Side-chain changes in a nanobody against a Bdellovibrio BON domain-containing protein

The target, a BON domain-containing protein from Bdellovibrio: MIKRLIIIFSLTLSSVGFAKTAEDQGRNARDTELTRSIREQIVADQNLSMRAKNITIISKNGLVTLKGAVATNQEQSRVEEIAKKSSGTKSVVNQTEVSTNY

The starting nanobody (VHH): QVQLVESGGGLVQAGASLRLSCAASGSIRSPDDIRLGWYRQAPGKQRELVAAIFVFPDITNYADSVKGRFTISRDRAKNMVYLQMNSLKPEDTAVYYCNFKAGYYDYNENSWGQGTQVTVSS

Structure prediction before any mutation:
Amino acid sequence: MIKRLIIIFSLTLSSVGFAKTAEDQGRNARDTELTRSIREQIVADQNLSMRAKNITIISKNGLVTLKGAVATNQEQSRVEEIAKKSSGTKSVVNQTEVSTNY
Amino acid sequence: QVQLVESGGGLVQAGASLRLSCAASGSIRSPDDIRLGWYRQAPGKQRELVAAIFVFPDITNYADSVKGRFTISRDRAKNMVYLQMNSLKPEDTAVYYCNFKAGYYDYNENSWGQGTQVTVSS
Repeated sequence: MIKRLIIIFSLTLSSVGFAKTAEDQGRNARDTELTRSIREQIVADQNLSMRAKNITIISKNGLVTLKGAVATNQEQSRVEEIAKKSSGTKSVVNQTEVSTNY
Repeated sequence: QVQLVESGGGLVQAGASLRLSCAASGSIRSPDDIRLGWYRQAPGKQRELVAAIFVFPDITNYADSVKGRFTISRDRAKNMVYLQMNSLKPEDTAVYYCNFKAGYYDYNENSWGQGTQVTVSS
């Protein structure tokens, strides 16, 4: 039961590939726009490393989860702050890790 | 899972241009965050991210060492991602890898191609 890998066997024959489809966007436009806003601010921040600019941002009903590597504790706090300030964020789960090798 | 196949590597002289291609296939769920990237790894060095494109909106980001010379782009209809590399330098010599990352609330996907060699001679 718990060891069961959830393999989503997708029968999608979509030609859309990597892009979010209109179907995906219509699922929750508010969450999509929140992710976009956080991403834009992170990438535009001149004090964030390439690593921090490439963390994963997941928004669901105002809950923002941040995942991936950042270079310093200061970066870890900064990406959380950006997410918290963004319009529509209700809470942030910061799952980023500080890595010294990038 | 997404499968990635790189092509377009080769041997070129310094100052030349090269375009790498990455063909994507397979299936995905409806992810909340999608990043396409090009990494490179020179002998004896760690793999480094050189270019990324975040899908929806299309936002690009580059390592300082390649800014102004490299351009990442994609063709949504063909499931292709490209790296245009101009003004190549010997220090750009590396194996270049295409990377796909997708974020989901309960799962992450992080898929890699097998790499394509780029060699820049002086």

Numbering runs sequentially along each chain, with no antibody scheme, and residues belong to the binder unless marked as the target's. Every structure and binding outcome here is computed, and none is measured.

At the starting site, CDR2 residues F54, P57 and I59 lie against the helix carrying target R36, R39, E40 and V43. In CDR1, D32 forms a salt bridge with target R27, and D33 with target R39. V2, A24, L36 and F100 gather around target F18. Each mutant is built on and compared with the current lead, which at first is this starting design.

The S30G mutant is expected to bind on par with the current lead. Neither serine nor glycine at this CDR1 position keeps a steady hold on the target. The pose shifts, taking V2 and A24 off target F18 and D32 off target I58, at no apparent cost.

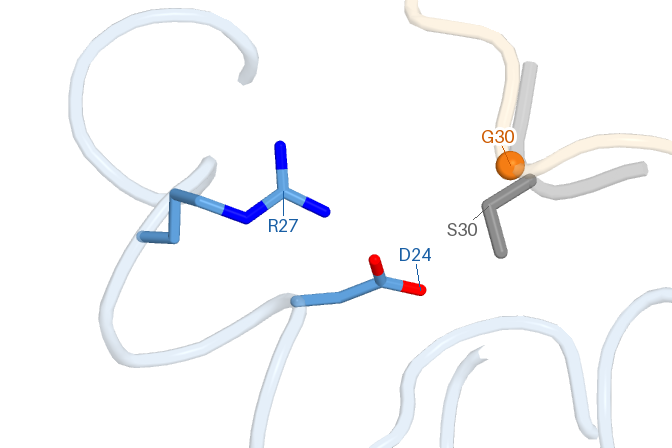
S30G near target D24 and R27, with the old side chain in gray, the new one in orange and target residues in blue. These views use one predicted model apiece and draw its polar contacts as dashes; only those that persist from model to model count as bonds in the text.

With S30D, the modelled complex is about as tight as the current lead's, so the lead stays. The aspartate only grazes target L11 and Q25 and forms no salt bridge, which may be why its charge adds nothing here.

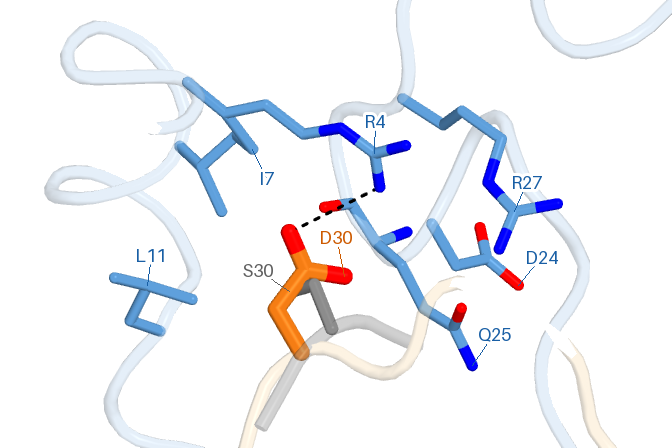
S30D with target L11, D24, Q25 and R27.

Mutant R35L/F54E/G103W comes out with a large predicted loss in affinity. F54 in CDR2 normally rests on target R39, V43 and N54, while R35 in CDR1 and G103 in CDR3 make only light contact. Losing the ring's packing or crowding in a tryptophan could each hurt, but the mutant cannot be placed reliably, so the cause stays open.

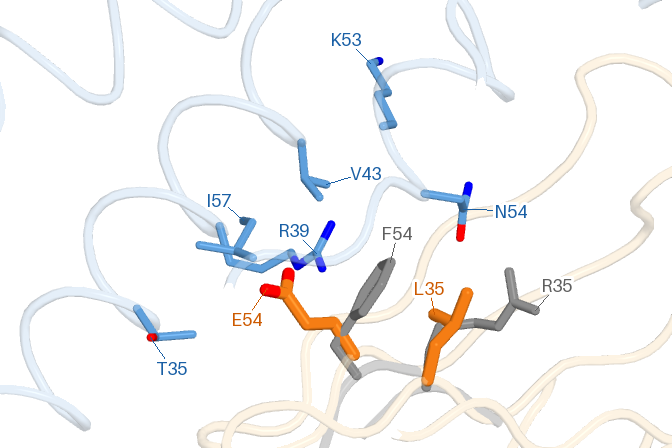
F54E and R35L laid onto the earlier pose, with target R39, V43 and N54.

D33N/L36H/F56W is predicted to bind far less tightly than the current lead. It removes the charge that pairs D33 with target R39, puts a more polar group where L36 meets target F18, and enlarges a ring that skims target T32 and R36. Again no trustworthy pose emerges, and no single substitution can be blamed.

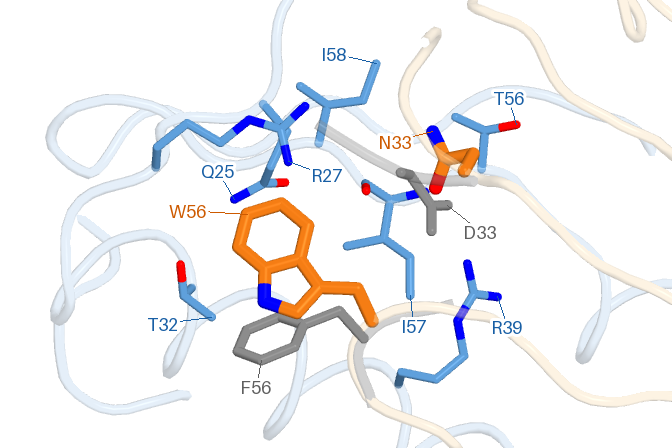
F56W and D33N with target R27, T32, R39 and I57.

F56H/T60Y/G103Y is expected to show weaker binding than the current lead. H56 only brushes target R36, and Y60, like the threonine before it, hardly reaches target V43. Y103 now leans on target T56, and N108 hydrogen bonds to that threonine, but D33 loses its hydrogen bond to the backbone of target I57. New contacts need not add up to a net gain.

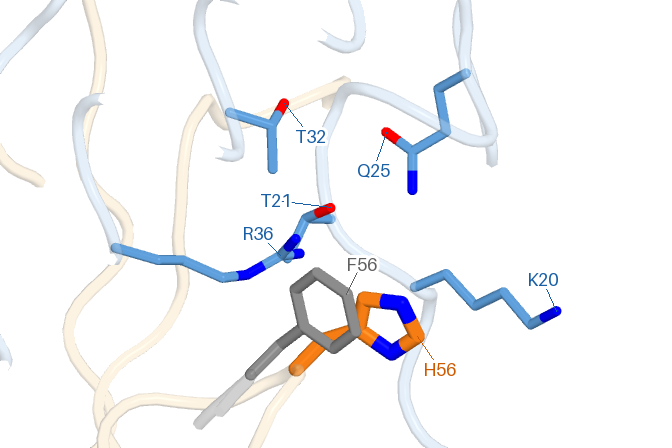
F56H with target Q25, T32 and R36.

The R35P/F56Q/Y104F complex is computed to be far looser than the current lead's. The original residues touch the target only lightly: R35 at target N54, F56 at target T32 and R36, and Y104 at target I58 and K67. Proline might distort the backbone at the end of CDR1, but with no reliable pose, the contacts cannot explain the loss or assign it to one substitution.

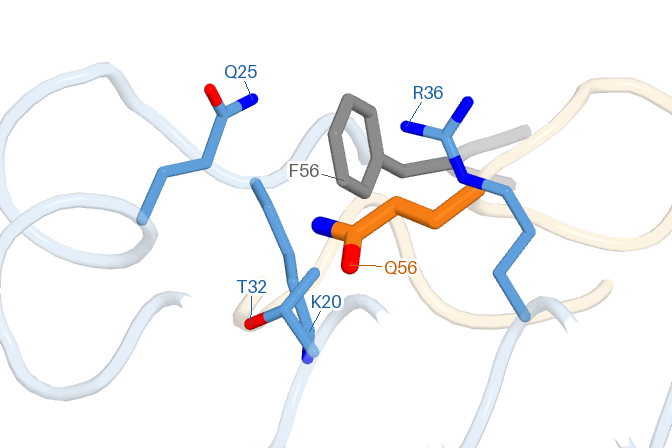
F56Q laid onto the earlier pose, with target Q25, T32 and R36.

Mutant D32E shows essentially no change in predicted affinity, so the current lead is still the starting design. Glutamate keeps both the salt bridge to target R27 and the packing against target I58, so this spot seems to accept either length of acid.

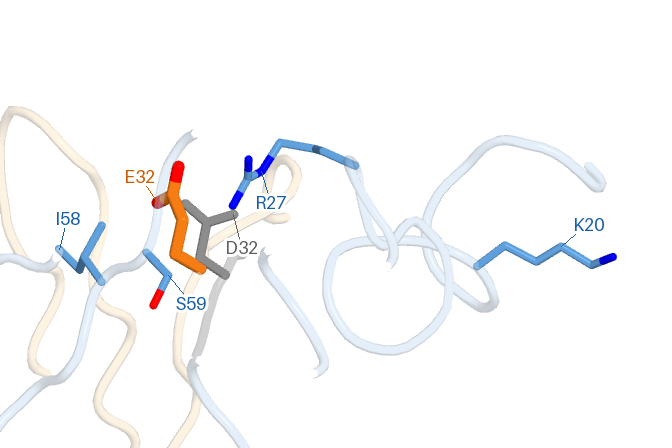
D32E with target R27 and I58.

G103P is predicted to bind more tightly than the current lead. Glycine scarcely meets the strand residues T56 and I58 of the target, whereas proline sits against both. Its ring offers a compact nonpolar surface and restricts the backbone, and either could help. As the pose adjusts, N61 gains a hydrogen bond to target N54 and D32 leaves target I58. This mutant becomes the current lead.

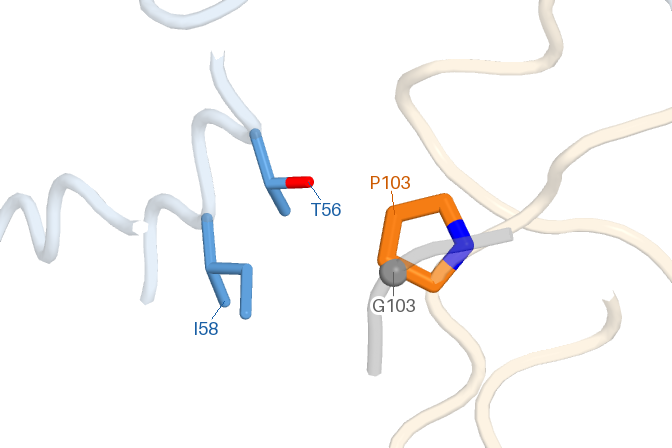
G103P with target T56 and I58.

K101R is expected to show stronger binding than the current lead. The CDR3 lysine has no lasting contact, but arginine hydrogen bonds to the backbone of target N54, and F54 gains packing on target V43. The guanidinium group is a good donor to backbone carbonyls, which plausibly outweighs its closeness to the positive charge of target R39. K101R is carried forward with G103P.

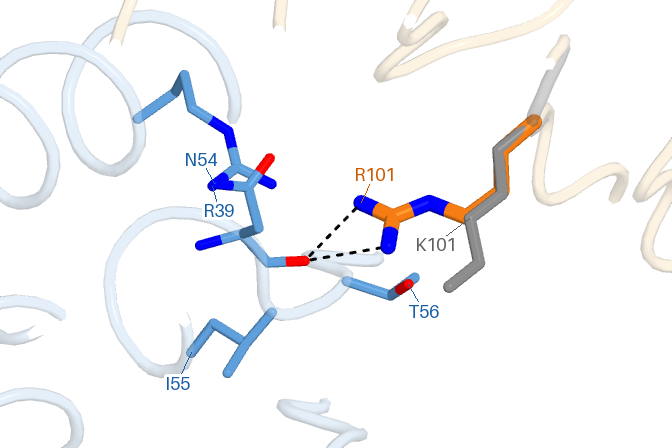
K101R with target R39 and N54, the old binder laid onto the new pose.

The modelled V55T/F56L/P57N complex is about as tight as the current lead's, and the mutant is not kept. Position 55 stays out of steady contact, and N57 lies against target R36 as proline did. L56 rests on target T32 and T35, giving up the packing and backbone hydrogen bond that F56 has by now made with target R36. In this combination, leucine seems an adequate hydrophobic stand-in.

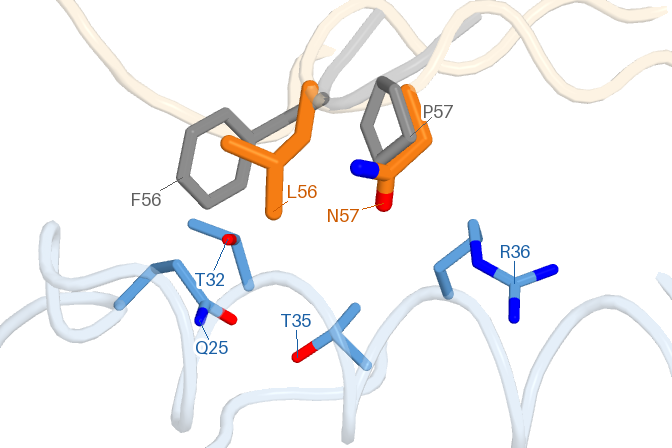
F56L and P57N with target T32, T35 and R36, the old binder laid onto the new pose.

For S30D/F54Y/P57E, the result is a predicted gain in affinity over the current lead. The binder takes a different pose, in which D30 forms a salt bridge with target R27. Y54 keeps its ring on target R39 and N54 and adds a hydrogen bond to the backbone of target K53. Where proline met only target R36, E57 runs along target T35, R36 and R39, with a backbone hydrogen bond to target R36 and a salt bridge to target R39. Acids seem to suit these arginines, although the gain belongs to the set, and S30D alone was neutral earlier. All three join the current lead.

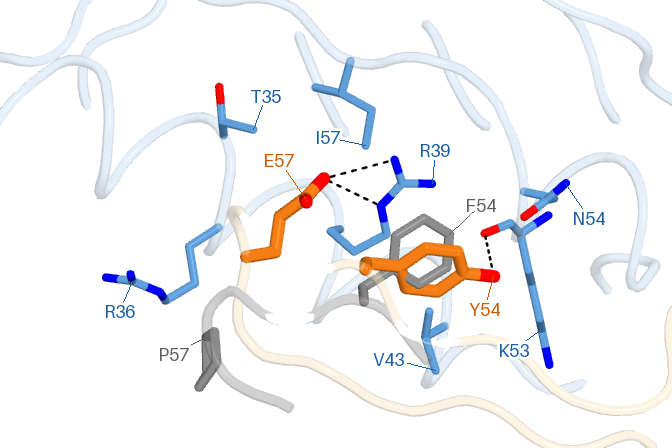
F54Y and P57E with target T35, R36, R39, K53 and N54.

I59F is computed to bind far less tightly than the current lead. Isoleucine lies against target R39 and E40, and phenylalanine keeps both while also reaching target V43. However, the pose shifts, breaking the D33 salt bridge to target R27, the R35 hydrogen bond to target T56 and the packing of Y39 on target Y102. The larger ring probably fits only by displacing the rest of the binder.

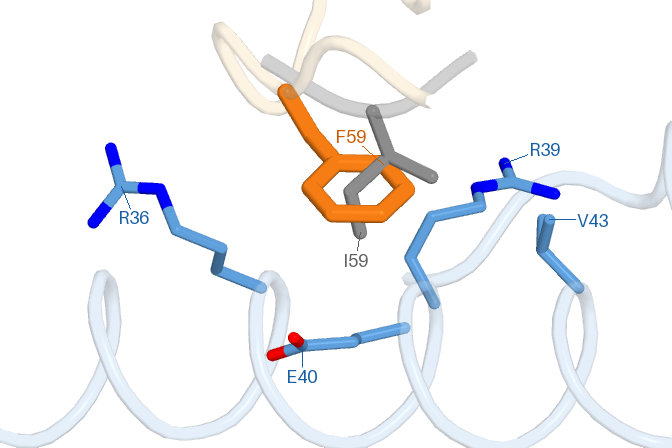
I59F with target R39, E40 and V43.

F56G is expected to show weaker binding than the current lead. In this pose the ring covers target Q25, R27, T32 and T35, and glycine keeps none of that. Contacts gained elsewhere, including an R35 hydrogen bond to target N54, apparently fail to make up for the missing side chain.

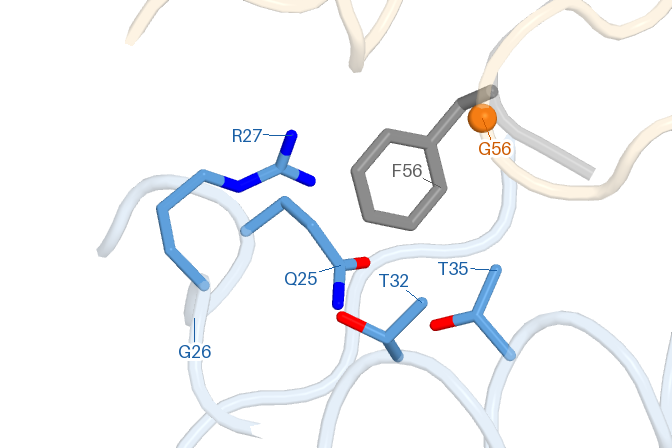
F56G with target Q25, R27, T32 and T35.

The Y104H complex is predicted to be looser than the current lead's. Neither residue touches the target steadily, so direct contacts do not explain it. The effect may pass through the shape of CDR3, since the pose moves, D33 parts from target R27 and L49 loses its backbone hydrogen bond to target Y102.

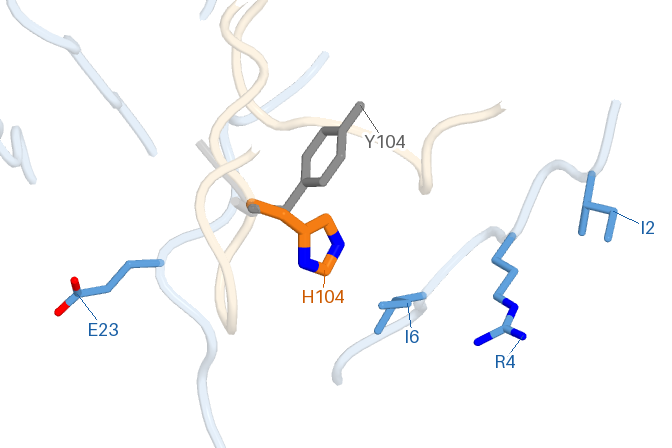
Y104H with target I2, R4, I6 and E23.

Mutant P103V leaves the computed affinity about unchanged, so the current lead keeps its proline. Valine rests on target T56 where proline rests on target I58, suggesting that either small nonpolar residue suits this strand. D30 and D33 lose their salt bridges to target R27, perhaps offset by a new D30 hydrogen bond to target Q25 and by R35 moving away from the like charge of target R39.

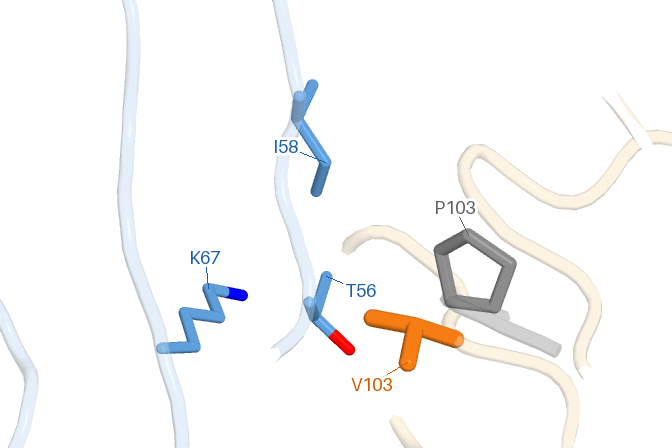
P103V with target T56, I58 and K67, the old binder laid onto the new pose.

E57R is predicted to bind far less tightly than the current lead. Arginine finds a salt bridge with target E40, but gives up the one with target R39 and brings its positive charge close to target R36. The pose shifts, and D30 and D33 both lose their pairing with target R27. The charge reversal is the likely cause, given the arginines on this face of the helix.

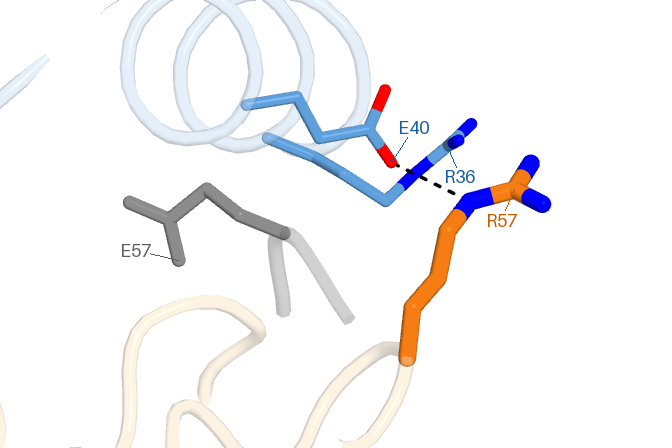
E57R with target R36 and E40, the old binder laid onto the new pose.

The best design overall is S30D/F54Y/P57E/K101R/G103P, predicted to bind far better than the start, with a confidently modelled interface: QVQLVESGGGLVQAGASLRLSCAASGSIRDPDDIRLGWYRQAPGKQRELVAAIYVFEDITNYADSVKGRFTISRDRAKNMVYLQMNSLKPEDTAVYYCNFRAPYYDYNENSWGQGTQVTVSS

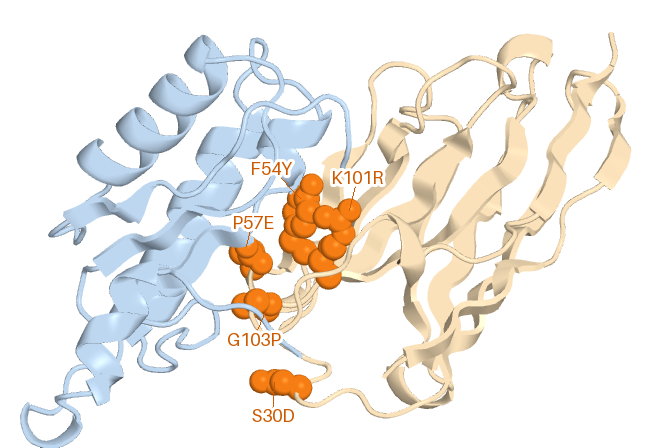
The whole final complex, with the target in pale blue, the binder in pale orange and the substituted side chains as orange spheres.

The predictions favor a binder that meets this target's arginines with acids, D30 and D33 at target R27 and E57 at target R39. Along the helix they favor an aromatic ring at 54, a sizeable hydrophobic side chain at 56 and isoleucine at 59. In CDR3 they prefer a compact nonpolar residue at 103, against the strand bearing target T56 and I58, and arginine at 101, which in the final pose hydrogen bonds to the backbone of target Y102. R35, Y39 and L49 add contacts around target M50, N54, T56 and Y102. The changes they count against are a positive charge at 57, a bulky ring at 59, glycine at 56 and histidine at 104. Replacing D33 or R35 also looks risky, though each is changed only alongside other substitutions.